# Editing a nanobody against a Burkholderia TOBE domain-containing protein

The nanobody covered a patch of β-strands and adjoining loops where acidic and basic side chains lay among aromatic rings. That surface belonged to a TOBE domain-containing protein from Burkholderia, and the sequence used may represent just one domain. All structures and binding outcomes here were predicted by computer, and none was measured.

Target sequence: LAEFIGSTNLFEGRVVEDEPDHIFVESDDLEARMYVSHGVTGPLGMPVGISVRPERVHVSREKPGTKHNWARGVVTDIAYMGSYSLYHVRLPSGKTVVSNLSSSHLMNDNAPAWNDDVFVSWSPASGVVLTQ

Starting nanobody: EVQLVESGGGLVQPGGSLRLSCVGSGRTDRIAEMGWYRQAPGQEPEFLARIARRGTTEYADSVKGRFTISRDLAKSTVYLQMDYLKPEDTAVYYCNAEIIMSERDAWGQGTQVTVSS

Co-folded model of the target and the binder:
């Protein structure tokens, strides 16, 4: 199932806006509301989980483009896995977000280092809505 | 869709204090972060402070310890308390709001702060 331990980033929250082409989710894990480009069936205020796979999360010292969800954080761990590195980024809430950064990005001397202040980001389409 | 209006600027002596206010209206629920910038004539805009929805703050080194950003969620208002003002703080001060999924931030019209003896 999609909820294997360590296989996804799970943001628990509630639906605060529901439109035909998107929803907004408010989560205590994030400072801004999350934009998800998929609707749900249910009332405003319903609890939801939003699952974002590590390979869909980007980490950069530079703020992402305007069409992304993002949060500020600090790199707390980097695990080298050969073809990619697993980045752990701690958000102000205390939530840790995990990202896969491929070795091709590592060859670009812009790769974030331990203890860097960074942005984590993901597209509206990368969030998978999980309901009860 | 988000409108911002600053107030509280004026003339103050060196060492004095001012409190700026920024009142937001419209779709303020779409705001990710709010903050303050300033711009002196012929200079690039300078970031001063920002505050996130959950209250996390960040300050530029140039004002850290002298300026305090705060907010009143019930009034959709953000404040900048400026203490121990110096002549180099003279500038137009702008309120800014970063809007979720928008290519453009919201900006106020600016309020003049002049620090002069």

Numbering runs sequentially along each chain, without an antibody scheme. Each variant was made from the running best and compared with it, beginning with the starting nanobody. Edits always refer to the binder.

## Variant 1: R50K

R50K swapped one basic residue for another in CDR2, where the arginine lay against target R72 despite their like charges. The variant ranked lower and was dropped. It could not be placed reliably on the target, so the reason is a guess: arginines can stack their flat guanidinium groups, which lysine lacks.

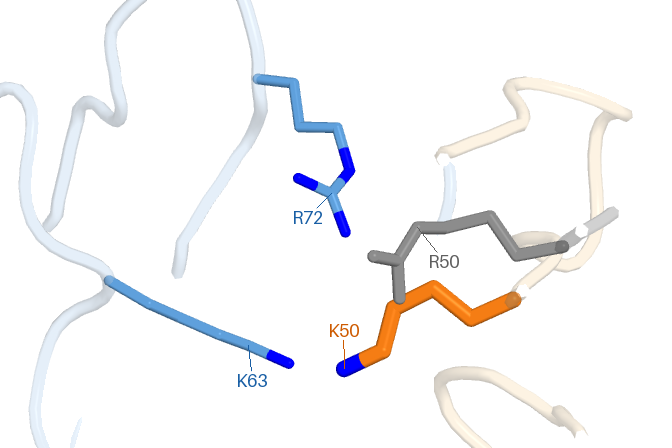
R50K near target K63 and R72, with the old side chain in gray, the new one in orange and target residues in blue. Dashes in these pictures mark polar contacts in a single prediction; some don't hold up in repeat predictions, and the text doesn't count them.

## Variant 2: A52P

A52P replaced a CDR2 alanine that rested against target E31. The predicted effect was negative, and alanine stayed. No dependable binding geometry emerged, although proline may have crowded this spot or restricted the loop's backbone.

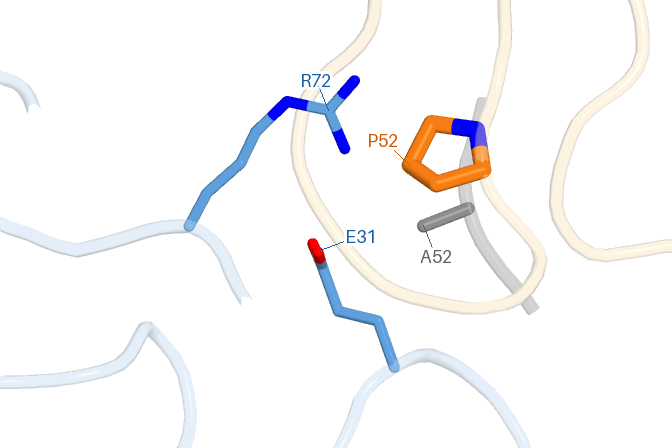
A52P with target E31 and R72.

## Variant 3: M101N

In CDR3, M101N changed a methionine that reached target Y35, K67, H68, N69 and P124. The calculation disfavored it. The modelled complex was too uncertain to read, but a short, polar asparagine was probably a poor substitute against the tyrosine and proline rings.

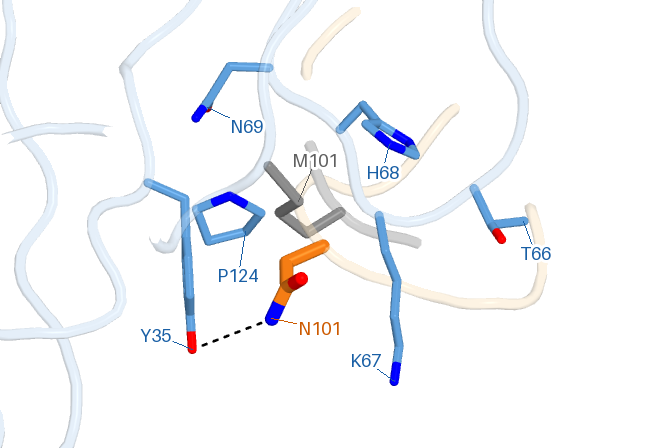
M101N among target Y35, T66, K67, H68, N69 and P124.

## Variant 4: R30E

R30E reversed the charge of a CDR1 arginine that formed a salt bridge with target E17 and leaned on target F24. This was computed to be unfavorable. There was no trustworthy structure to inspect, though glutamate would be expected to turn the attraction to E17 into repulsion.

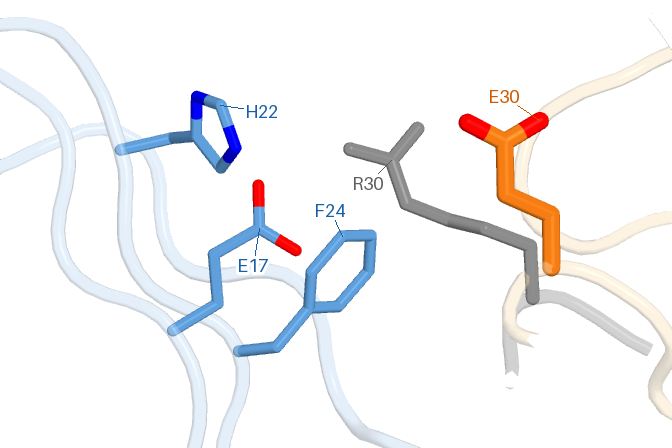
R30E beside target E17, H22 and F24.

## Variant 5: R50Y

R50Y put an aromatic ring in place of the CDR2 arginine lying against target R72. It ranked lower, leaving the starting design as the running best. The new contacts could not be established. Since neither lysine nor tyrosine stood in for arginine, charge alone or flatness alone seemed insufficient here.

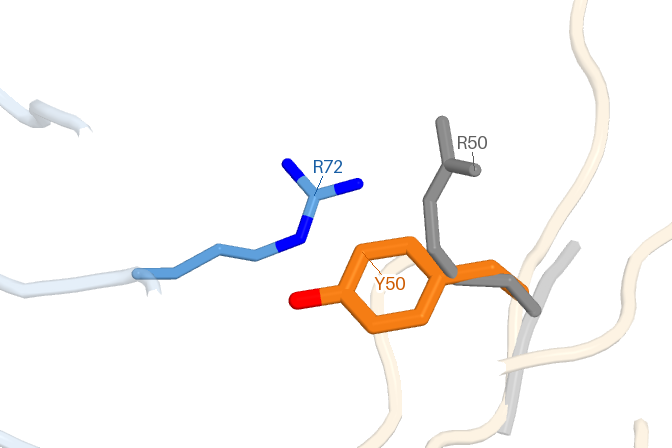
R50Y next to target R72.

## Variant 6: I100D

I100D introduced an acid into CDR3, where isoleucine had touched target F24 and R33. The calculation strongly favored the variant, and it became the running best.

The aspartate kept contact with target R33 and hydrogen-bonded to its backbone. Elsewhere, binder A32 met target A32 and W70, and the backbone of binder I99 gained a hydrogen bond to W70, while binder T56 lost its bond to target E31. A likely explanation is that aspartate satisfied a backbone group that a hydrocarbon side chain could not, with its negative charge also suiting the neighboring arginine.

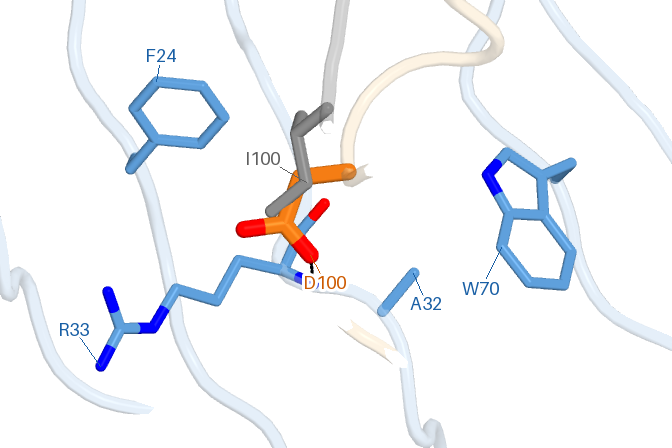
I100D with target F24, A32, R33 and W70.

## Variant 7: R54K, G55I and I99F

This variant combined R54K and G55I in CDR2 with I99F in CDR3. Binder R54 had made a salt bridge with target D28, G55 had no consistent partner, and I99 bonded through its backbone to target W70. The predicted effect was positive, and all three edits were carried forward.

K54 hydrogen-bonded to the backbone of target S27 and L30, I55 found no lasting contact, and F99 preserved the bond to W70. That tryptophan also gained contact with binder E33 and lost it with binder A32. The lysine showed the clearest change of partners, but no edit could be credited alone.

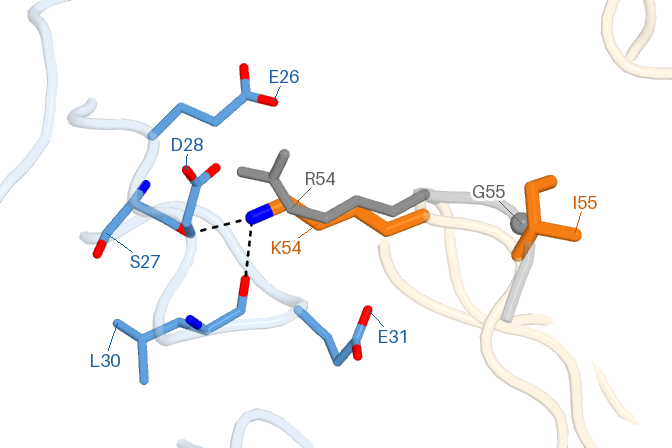
R54K and G55I with target E26, S27, D28, L30 and E31.

## Variant 8: A52G

A52G removed the CDR2 methyl group that sat against target E31. The variant ranked far higher and took over as the running best.

Glycine itself only grazed E31, but the backbone of binder R53 now hydrogen-bonded to that glutamate, and binder E33 also touched it. Binder R30 came near the like charge of target R33. Extra room or backbone freedom probably let the loop settle onto the target, which would also fit the earlier result with proline. Giving up a small contact can make way for more useful ones nearby.

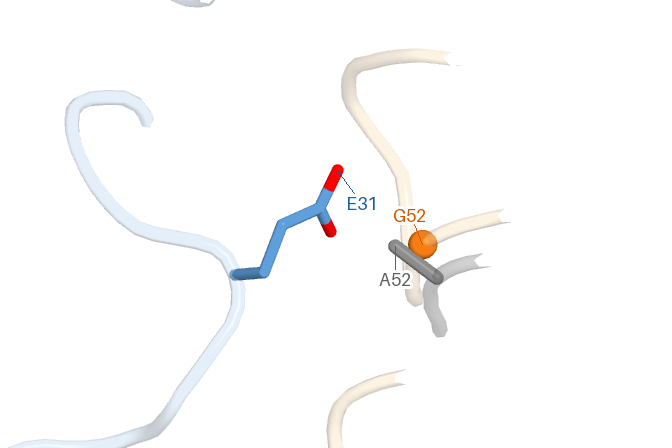
A52G beside target E31.

## Variant 9: E33K

E33K reversed a charge in CDR1, where glutamate had touched target E31 and W70 and formed a salt bridge with target R72. It was computed to be highly unfavorable and was discarded.

The lysine did form a salt bridge, with target E31, but it lost W70 and placed a positive charge near R72. Backbone hydrogen bonds from binder D29 to target R33 and from binder R53 to target E31 also disappeared. The new ion pair and some added CDR3 contacts apparently could not repay those losses.

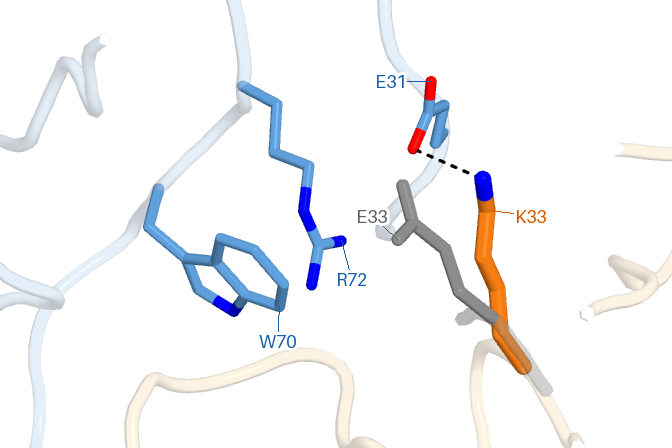
E33K among target E31, W70 and R72.

## Variant 10: I55V

I55V trimmed a CDR2 side chain that had no regular contact with the target. The ranking was essentially unchanged, so isoleucine stayed. Valine just brushed target E31, while binder K54 gained contact with E31 and lost its bond to the backbone of target S27. Position 55 seemed too peripheral for one carbon to matter.

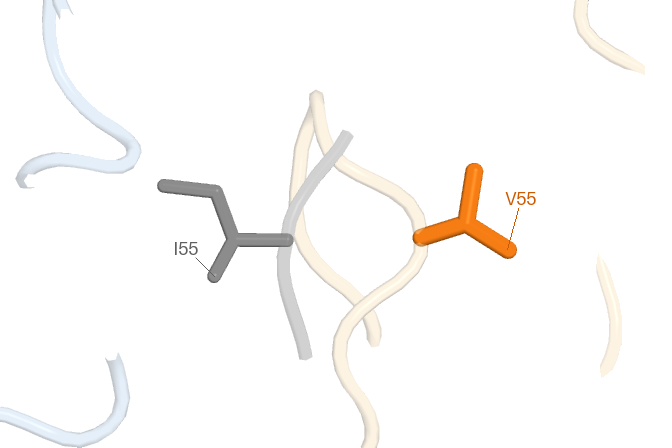
I55V, with the old binder laid onto the new pose and no target residue close enough to draw.

## Variant 11: T56V

T56V exchanged a hydroxyl for a methyl on a CDR2 residue that lightly touched target E31 and P92. The predicted effect was neutral, and the edit was not kept. Valine sat more fully against E31, and binder K54 again gained contact with that residue while losing its bond to target S27. The hydroxyl appeared dispensable, consistent with its hydrogen bond having already gone in variant 6.

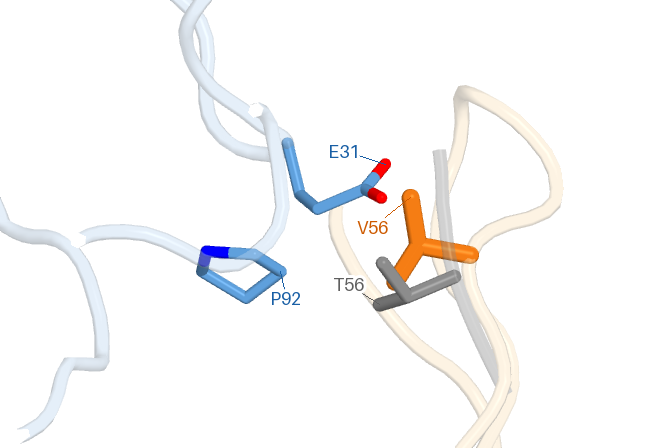
T56V near target E31 and P92.

## Variant 12: E103R

E103R flipped the charge of a CDR3 residue that skimmed target T66 and K67. The calculation neither favored nor disfavored it, and glutamate remained.

Arginine made only glancing contact with target K63 and T66. The backbone hydrogen bond with target K67 passed from binder M101 to S102. The reversal was probably tolerated because neither side chain engaged the target closely, unlike the salt-bridged residues at binder positions 30 and 33.

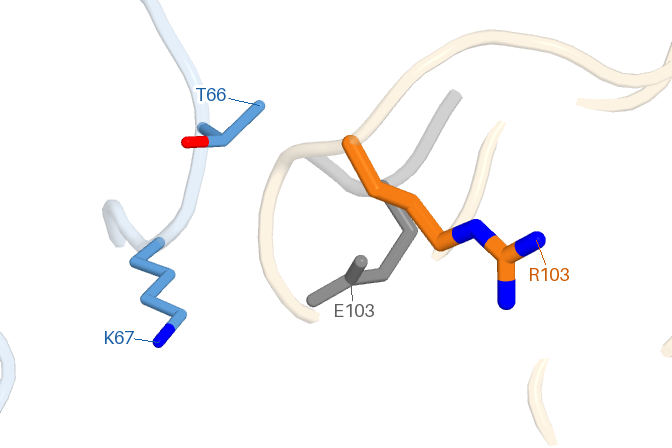
E103R alongside target T66 and K67.

## Variant 13: D100P

D100P replaced the CDR3 aspartate, which by now touched target F24 and held target R33 through both a salt bridge and a hydrogen bond to its backbone. The variant ranked lower and was set aside.

Proline still lay against F24 and R33 but made neither polar interaction, and binder D29 lost its backbone bond to R33. Salt bridges appeared from binder R27 to target E17 and from binder R53 to target E26, yet they seemingly did not compensate for the lost bonds around R33.

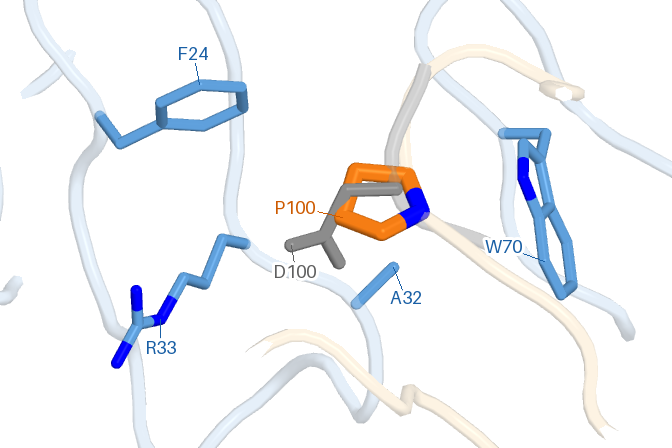
D100P with target F24, A32, R33 and W70.

## Variant 14: D100I

D100I restored the original isoleucine in place of the aspartate that contacted target F24 and bonded to target R33. The predicted effect was strongly negative, so aspartate was retained.

Isoleucine touched target F24 and A32 but no longer R33. In CDR1, binder D29 lost its bond to R33 and binder R30 lost its salt bridge with target E17. Together with variants 6 and 13, this suggested that position 100 needed to offer R33 a polar partner, and that nonpolar contact with F24 was no replacement.

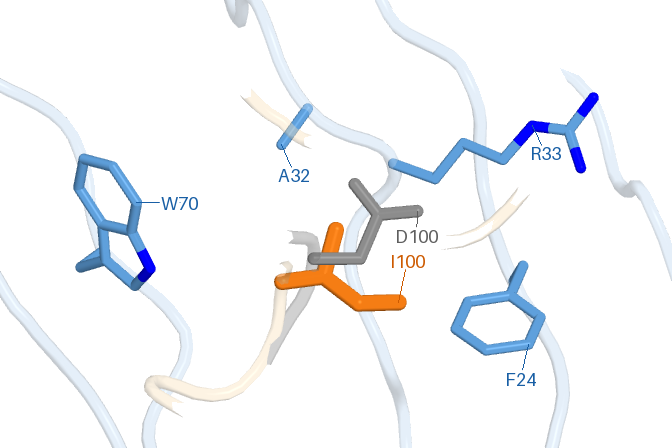
D100I with target F24, A32, R33 and W70.

## Variant 15: F99Y

F99Y added a hydroxyl to the CDR3 residue whose backbone bonded to target W70. It ranked about level with the running best, which kept phenylalanine. Tyrosine maintained that bond, while binder D100 gained contacts with target A32 and W70 and lost target F24. Isoleucine, phenylalanine and tyrosine all supported the same bond, so position 99 probably contributed mainly through its backbone.

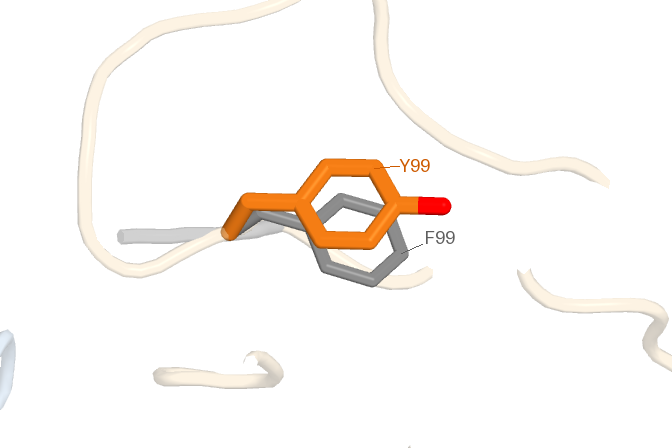
F99Y, with no target residue near enough to be shown.

## Variant 16: M101I

M101I put a branched side chain into CDR3, where methionine contacted target F24, Y35, K67 and P124 and paired its backbone with target K67 and H68. The edit was computed to make little difference, and methionine stayed.

Isoleucine lay against Y35, K67 and H68 without those backbone bonds. Set beside the asparagine result, this suggested that hydrophobic bulk mattered more than exact shape, although the two edits were made in different backgrounds.

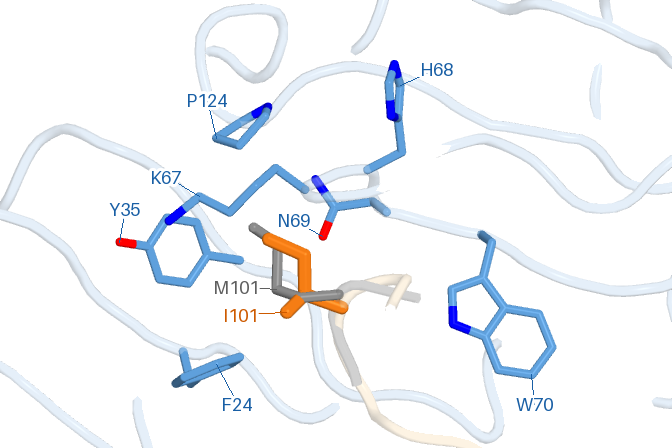
M101I among target F24, Y35, K67, H68, N69, W70 and P124.

## Variant 17: D29F, R50M and I55Y

D29F in CDR1 came together with R50M and I55Y in CDR2. Binder D29 had bonded through its backbone to target R33, R50 lay against target R72, and I55 had no stable partner. The calculation strongly disfavored the combination, and none of it was kept.

F29 retained the backbone bond, M50 still touched R72, and Y55 made no persistent contact. Binder M101 gained contact with target H68 but lost target F24 and its backbone pairing with target K67. These shifts did not readily explain so large a drop. The earlier edits at position 50 made R50M a suspect, but its share could not be separated from the others.

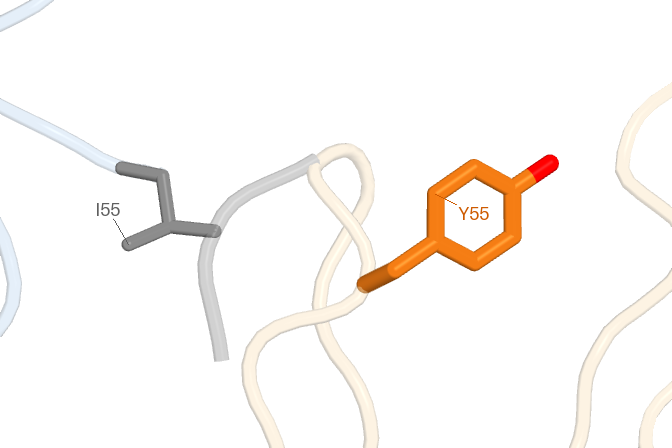
I55Y, with the old binder superimposed on the new pose and no target residue within drawing range.

## The overall best design

Variant 8 was the overall best, carrying A52G, R54K, G55I, I99F and D in place of I at position 100 (I100D). It ranked far higher than the starting nanobody, and its interface was predicted with confidence.

Final sequence: EVQLVESGGGLVQPGGSLRLSCVGSGRTDRIAEMGWYRQAPGQEPEFLARIGRKITTEYADSVKGRFTISRDLAKSTVYLQMDYLKPEDTAVYYCNAEFDMSERDAWGQGTQVTVSS

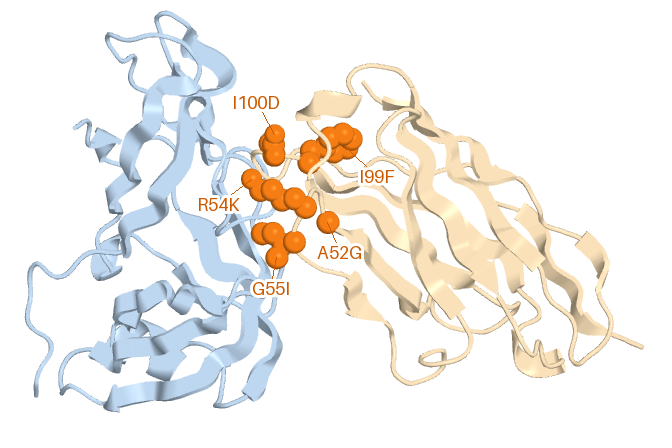
The whole final complex, with the target in pale blue, the binder in pale orange and side chains that differ from the start as orange spheres.

## What this target wants from a binder

The predictions favored acidic side chains facing the target's basic ones. The best-supported cases were binder D100, which engaged both the charge and the backbone of target R33, and binder E33, which paired with target R72. In the final model, binder E98 also formed salt bridges with target K63 and R72, as did binder D105 with K63, though neither position was edited.

In CDR2, the calculation preferred glycine at 52, next to where binder R53 and K54 bonded to the target stretch from E26 to E31. It also preferred arginine at 50, despite the like charge of target R72. Elsewhere it favored arginine at 30, facing target E17 and F24, and a hydrophobic methionine or isoleucine at 101, against target Y35.

Binder positions 55, 56, 99 and 103 tolerated the single edits tried, without any predicted gain. The edits to avoid, by these predictions, were charge reversal at 30 or 33, replacement of arginine at 50, proline at 52, a small polar residue such as asparagine at 101, and a nonpolar side chain in place of aspartate at 100.